# Side-chain changes in a minibinder against a Helicobacter DUF7768 domain-containing protein

Target sequence: MIVFVCSPYLAVLQGRRKQKEALKQVYAYARAGSKAVKDMGYTPLSPVLCFRDVFNESIERDRALLGSSYLLRVSQGIMIVNTPYNKYSHGMKKEIELAKQLGLSIYECEYKE

Starting binder sequence: PPFEELSPEEKRAVLRESAADFIAVIFGVKNQARDSEDASPQDRKYIGIIVTKLTIMLIKTLIKEANV

A model of the two together, with the target as the first chain:
Amino acid sequence: MIVFVCSPYLAVLQGRRKQKEALKQVYAYARAGSKAVKDMGYTPLSPVLCFRDVFNESIERDRALLGSSYLLRVSQGIMIVNTPYNKYSHGMKKEIELAKQLGLSIYECEYKE
Amino acid sequence: PPFEELSPEEKRAVLRESAADFIAVIFGVKNQARDSEDASPQDRKYIGIIVTKLTIMLIKTLIKEANV
């Protein structure tokens, strides 16, 4: 089973002053979600980790969101990484709504600081 | 605007951009899999299925472009 990892990107960069540390947090959230998926015995698919060397998600936001939709369409589940930034993330809201429309299994995990 | 209302050249441009995006996404998926030190044989199998599905979507996009 392929499970899409839904985690914040731009909301983390906008919420933190140190951009290198903000990016480390972005990747930490994505890795935590991927680990939660692997711990369930499923295969993780994280757009954040996939696009790291493909899109500059700060500049190519629309392309990154569209790319995430393609990854959702090939997934059977979505893992939502619960963070303080989720309520500020338009991208996560769009990904969750599309996952519901596609009938994906919905999972959540907590991130502990 | 609706795709069906676009001119033939506008339709081709949209389809070329979609094809480029599929290629970029496939590259990203393969790179994530290559860089993962924890990838199991099962994970590699599912990555192959993902790449195959995305490649089919790319091929359908290219066929649609050729028929505009």
């Amino acid at each position: 089973m392929i499970v899409f990892v839904c985690s914040p990107y731009l909301a983390v960069l906008q919420g933190r002053r140190k951009q290198k540390e903000a990016l480390k947090q972005v990747y930490a959230y994505a890795r935590a979600g991927s680990k939660a998926v692997k711990d369930m015995g499923y295969t993780p698919l994280s757009p954040v980790l996939c696009f790291r060397d493909v899109f500059n998600e700060s500049i190519e936001r629309d392309r990154a969101l569209l790319g995430s939709s393609y990854l959702l369409r090939v997934s059977q589940g979505i893992m939502i990484v619960n963070t303080p930034y989720n309520k500020y993330s338009h991208g996560m809201k769009k990904e969750i709504e599309l996952a519901k429309q596609l009938g994906l299994s919905i999972y959540e995990c907590e991130y502990k600081e | 605007p609706p795709f069906e209302e676009l001119s033939p050249e506008e339709k081709r441009a949209v389809l070329r951009e979609s094809a480029a995006d599929f290629i970029a996404v496939i590259f990203g998926v393969k790179n994530q899999a290559r860089d993962s030190e924890d990838a199991s044989p099962q994970d590699r199998k599912y990555i192959g299925i993902i790449v195959t599905k995305l490649t089919i979507m790319l091929i359908k996009t290219l066929i649609k472009e050729a028929n505009v």

The site on the DUF7768 protein combined a hydrophobic surface, including Leu45, Phe51, Phe55, Tyr70, Leu71 and Val74, with polar residues such as Lys38, Thr43 and Arg63. The 68-residue binder met it with two helices and the loop between them. All structures and binding effects described here were computed, not measured. Residues below belong to the binder unless assigned to the target.

## Isoleucine in place of Thr52

The first variant changed Thr52, a second-helix residue with no lasting target contact. Isoleucine was predicted to be harmless but was not kept. It made no stable contact either, which probably explains the result.

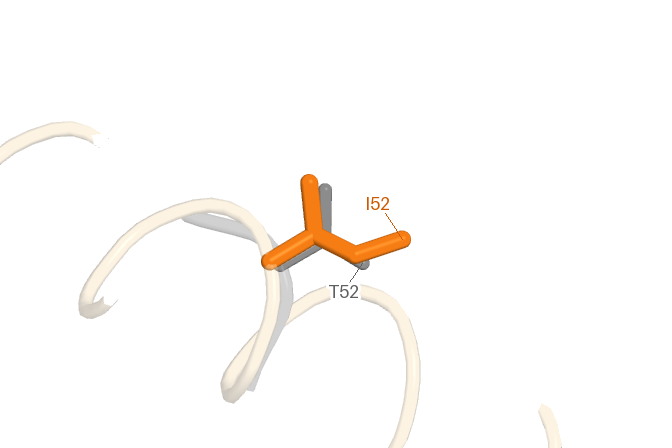
Isoleucine (orange) in place of Thr52 (gray), with no target residue (blue in other close-ups) near enough to draw. Only one of the repeated predictions is pictured each time, with dashes for its possible hydrogen bonds; a bond that most other predictions lack is treated as absent in the text.

## Leucine in place of Ser18, arginine in place of Met57

Ser18, in the first helix, grazed target Tyr70, while Met57, in the second, grazed target Tyr70 and Val74. The variant was a poorer predicted binder and was dropped. It could not be placed reliably on the target, and such light original contacts do not explain the loss.

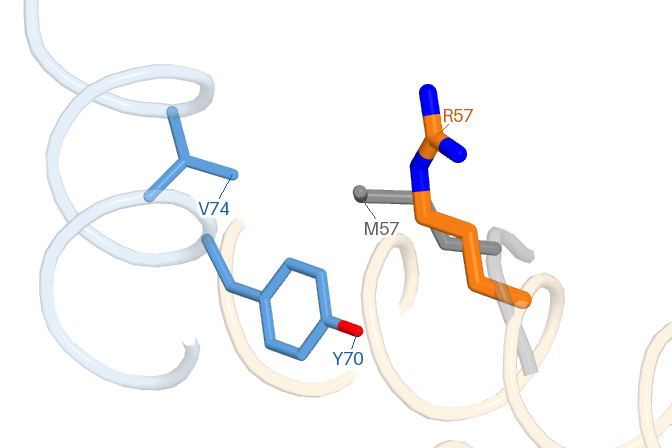
Arginine in place of Met57, with target Tyr70 and Val74.

## Alanine in place of Tyr46

In the second helix, Tyr46 lay against target Met1, Ile2 and Thr43 and hydrogen-bonded to the Met1 backbone. Alanine left predicted binding about the same and was not adopted. It still met target Ile2 and Thr43, suggesting that the ring and its hydrogen bond added little.

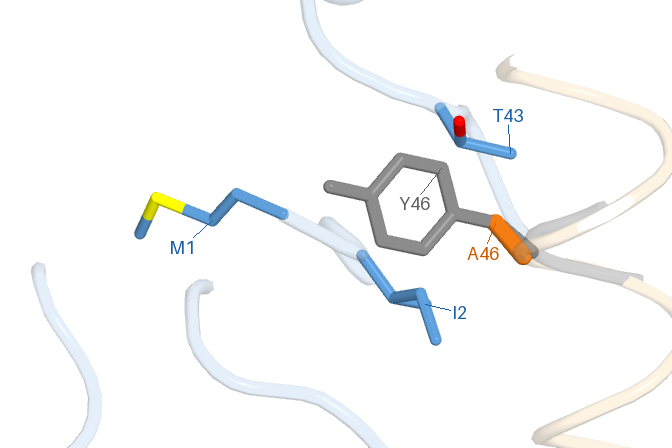
Alanine in place of Tyr46, with target Met1, Ile2 and Thr43.

## Tyrosine in place of Val29

From the first helix, Val29 lightly touched target Leu45, Cys50 and Leu71. Tyrosine was predicted to be very harmful and was rejected. No dependable bound arrangement emerged, probably because the ring was too large for the space.

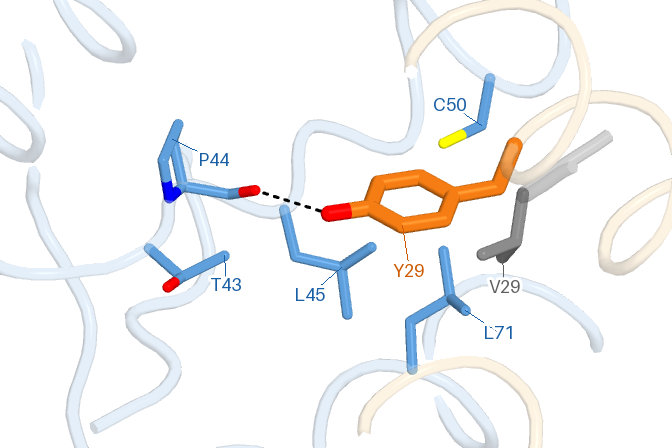
Tyrosine in place of Val29, with target Leu45, Cys50 and Leu71.

## Tryptophan in place of Asp35

Asp35, in the first helix, formed a salt bridge with target Arg52. The variant was neither a better nor a poorer predicted binder, so aspartate stayed. Tryptophan rested against the same arginine, Phe27 gained contact with target Val54, and Tyr46 lost its packing against target Met1. The gains may have offset the losses.

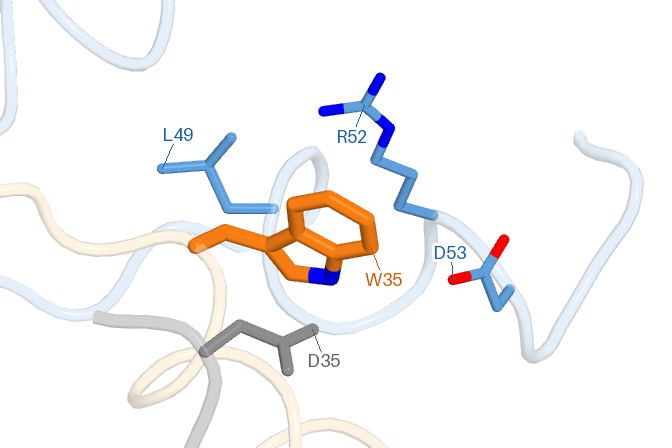
Tryptophan in place of Asp35, with target Leu49, Arg52 and Asp53 and the old binder overlaid on the new pose.

## Serine in place of Val29, phenylalanine in place of Ile50

Val29 bordered target Leu45, Cys50 and Leu71, and Ile50, in the second helix, sat against target Ile2, Leu45 and Val74. This much poorer predicted binder was discarded. Its position on the target was uncertain. A hydroxyl in nonpolar surroundings, crowding by the ring, or both could be responsible.

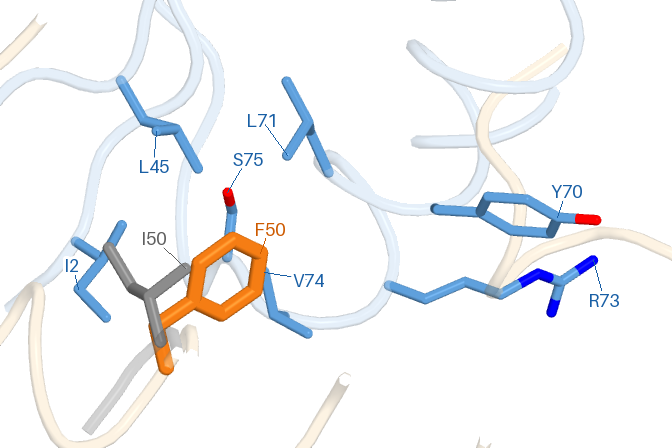
Phenylalanine in place of Ile50, overlaid on the earlier pose, with target Ile2, Leu45 and Val74.

## Valine in place of Gly28, leucine in place of Asp43

Gly28, in the first helix, skimmed target Cys50 and Val54. Asp43, in the second, formed a salt bridge with target Lys38 and a hydrogen bond with target Thr43. Together the changes were predicted to be harmful, and neither was kept. No clear binding geometry resulted. Leucine cannot make those polar interactions, although valine's added bulk may also have mattered.

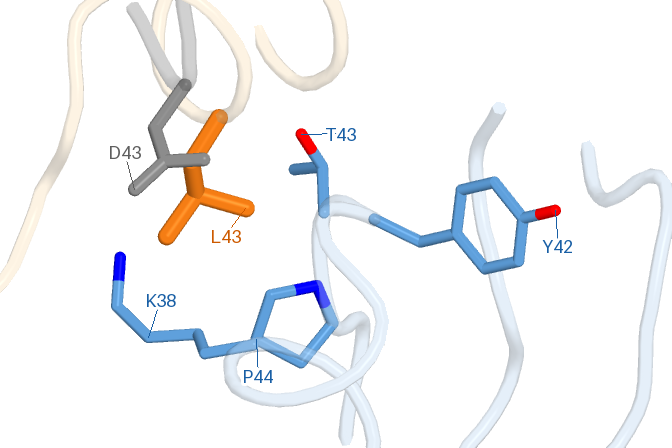
Leucine in place of Asp43, overlaid on the earlier pose, with target Lys38 and Thr43.

## Arginine in place of Ala24, proline in place of Leu54

Ala24, in the first helix, contacted target Phe55, and Leu54, in the second, contacted target Val74. The result was a poorer predicted binder, which was set aside. The model gave no trustworthy complex. Proline may have disrupted the helix, but its effect was not separated from arginine's.

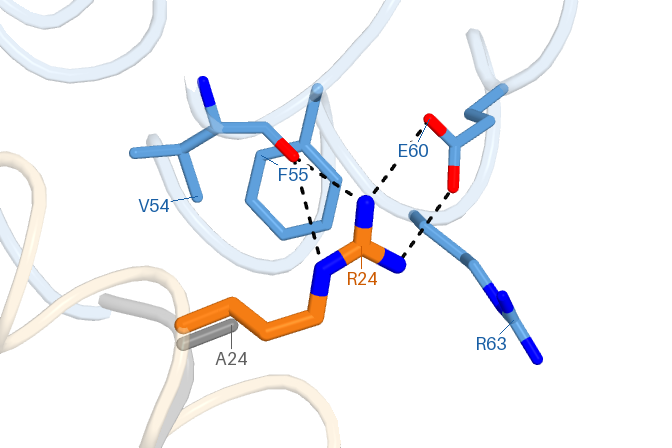
Arginine in place of Ala24, with target Val54, Phe55, Glu60 and Arg63.

## Valine in place of Ala24, aspartate in place of Leu54

The same two residues, facing target Phe55 and Val74, were changed again. This pair was predicted to be strongly harmful and was rejected. Its contacts could not be assigned with confidence. A charge beside a hydrophobic surface is a plausible cause, as is valine's branched shape in a helix.

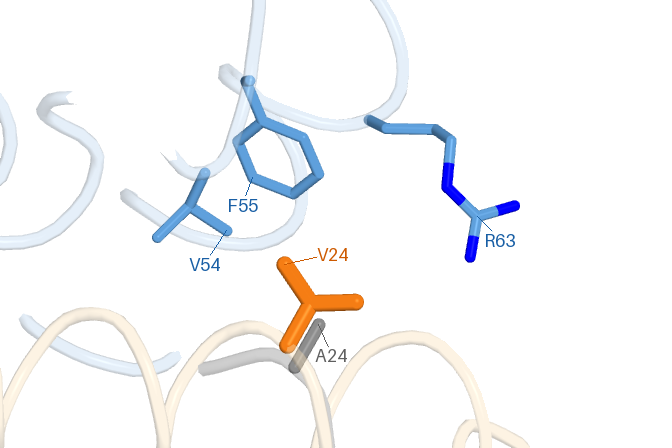
Valine in place of Ala24, with target Val54, Phe55 and Arg63.

## Alanine in place of Val25, serine in place of Val29

Val25 pressed against target Phe51 and Leu71, a helical turn from Val29 and its light contacts with target Leu45, Cys50 and Leu71. A far poorer predicted binder resulted, so both valines stayed. The variant had no convincing placement. Loss of hydrophobic bulk was the likely cause, though neither change was tested alone.

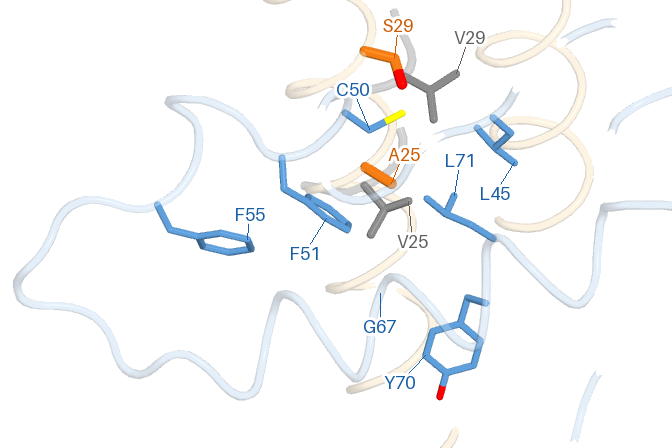
Alanine in place of Val25 and serine in place of Val29, with target Leu45, Cys50, Phe51 and Leu71.

## Asparagine in place of Tyr46

This variant replaced the tyrosine that touched target Met1, Ile2 and Thr43. It was a better predicted binder and became the best design so far. Asn46 kept the packing against target Ile2 and Thr43 and added a hydrogen bond to the latter. Since alanine brought no gain, that bond probably mattered more than removal of the ring.

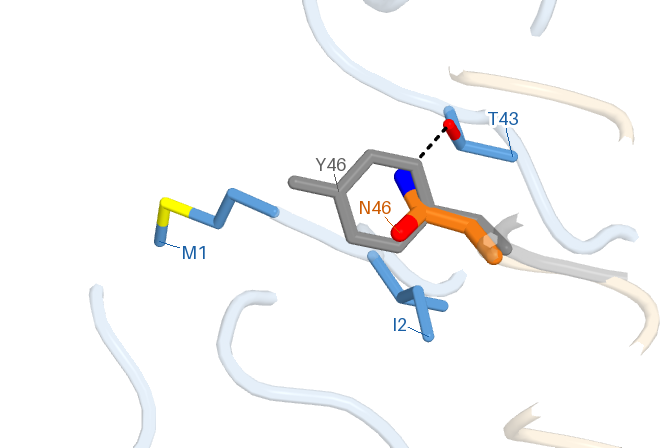
Asparagine in place of Tyr46, with target Met1, Ile2 and Thr43.

## Proline in place of Asp38

The backbone of loop residue Asp38 hydrogen-bonded to target Lys38. Against the best design so far, proline was predicted to be harmless but was not retained. It made no persistent contact, while Asp35 gained a salt bridge with target Arg52, perhaps in compensation.

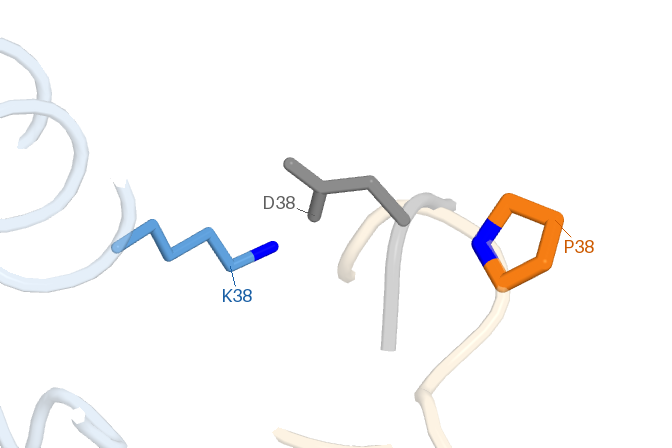
Proline in place of Asp38, with target Lys38.

## Isoleucine in place of Phe27

In the best design so far, Phe27 of the first helix leaned on target Val54. The change was predicted to be helpful and was carried forward. Ile27 only brushed that valine, so the contacts do not account for the gain.

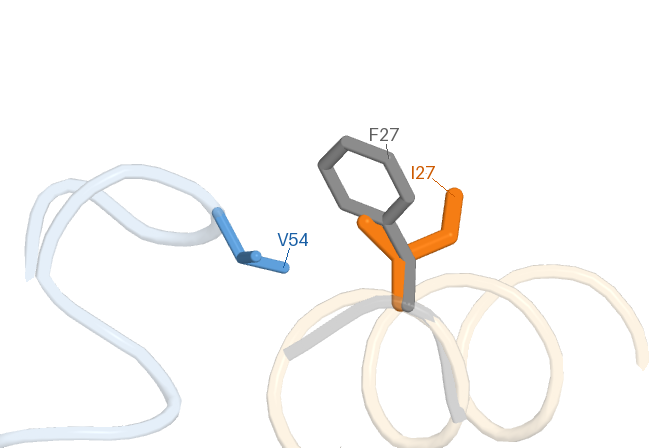
Isoleucine in place of Phe27, with target Val54.

## Aspartate in place of Ser36, tyrosine in place of Ile47

Ser36, in the loop, had no regular target partner, and Ile47, in the second helix, just reached target Thr43. The pair gave a better predicted binder, and both changes were kept. Asp36 formed a salt bridge with target Lys38 and Tyr47 packed against target Thr43, although Gln32 lost its packing against target Leu49. Either the charge pairing or the fuller packing could underlie the gain.

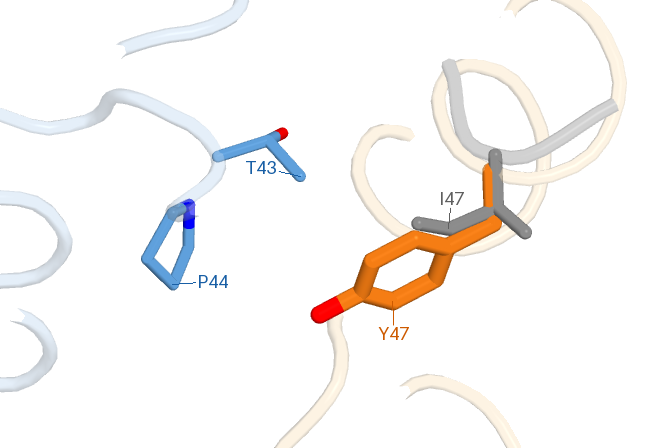
Tyrosine in place of Ile47, with target Thr43 and Pro44.

## Lysine in place of Ala24, valine in place of Leu54

Ala24 still met target Phe55, while Leu54 now only grazed target Tyr70, Leu71 and Val74. Predicted binding hardly moved, and the pair was not adopted. Lys24 lay along target Val54 and Phe55 and formed a salt bridge with target Glu60, but approached the like charge of target Arg63. The binder's Val54 had no steady contact. Elsewhere, Glu17 paired with target Arg63, Asp21 added packing, and Val25 lost its packing against target Gly67. These effects may have cancelled out.

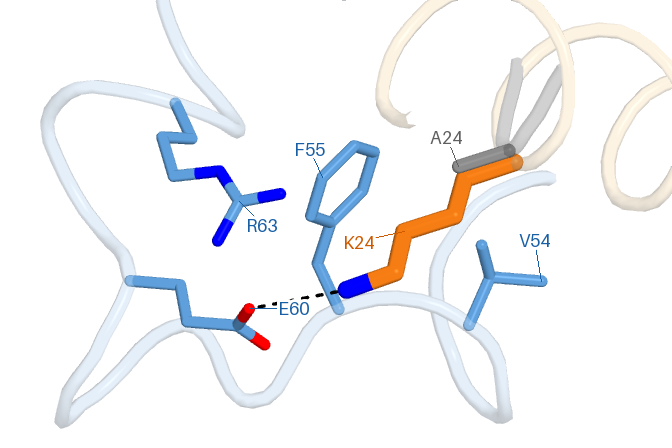
Lysine in place of Ala24, with target Val54, Phe55, Glu60 and Arg63.

## Glutamine in place of Ser18, alanine in place of Ile50

Ser18 by now hydrogen-bonded to target Tyr70, and Ile50 rested on target Ile2 and Leu45. The changes were predicted to be helpful together and were retained. Gln18 only skimmed target Tyr70, as Ala50 did target Ile2, Leu45 and Val74. However, Gln32 regained its packing against target Leu49, and Tyr47 reached target Leu45. The smaller alanine may have let its neighbors settle closer, but neither change was isolated.

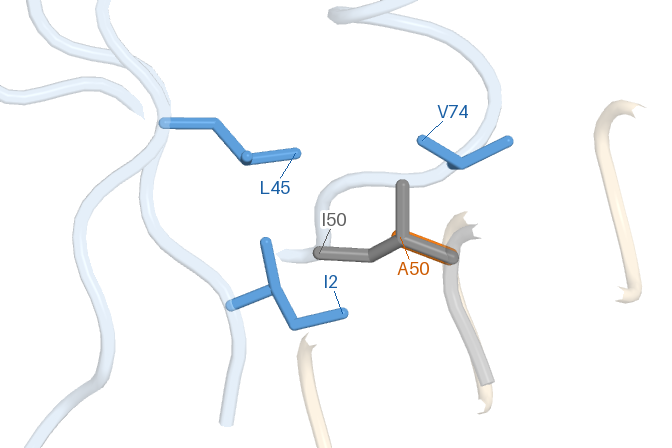
Alanine in place of Ile50, with target Ile2, Leu45 and Val74.

## The final design and what the predictions favor

That last variant was the best overall, a far better predicted binder than the start, with a confidently modelled interface. It carried Gln18, Ile27, Asp36, Asn46, Tyr47 and Ala50.

Final binder sequence: PPFEELSPEEKRAVLREQAADFIAVIIGVKNQARDDEDASPQDRKNYGIAVTKLTIMLIKTLIKEANV

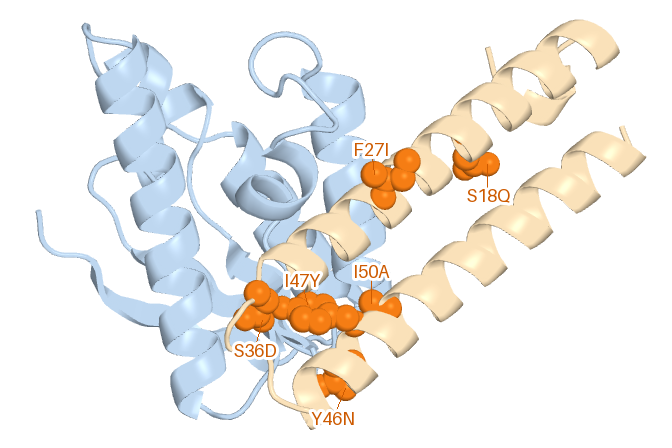
The final complex, with the target pale blue, the binder pale orange and side chains that differ from the start as orange spheres.

The predictions favor a first helix with a hydrophobic face: Phe22 on target Tyr70, Ala24 on target Phe55, and compact valines at 25 and 29 against target Phe51, Leu71 and Leu45. Beside these, Asp21 pairs with target Arg63, and Gln32 hydrogen-bonds to the backbone of target Pro44 and Ser46.

In the loop and second helix, they favor acidic residues at 36 and 43 near target Lys38, a small hydrogen-bonding side chain at 46 for target Thr43, and a nonpolar residue at 54. An aromatic ring at 47 and a small residue at 50 also fit, although, apart from position 46, these preferences rest on paired changes.

The clearest thing to avoid is a large ring at 29. Paired changes also argue, less directly, against shrinking Val25, serine at 29, leucine at 43, phenylalanine at 50, and proline or aspartate at 54.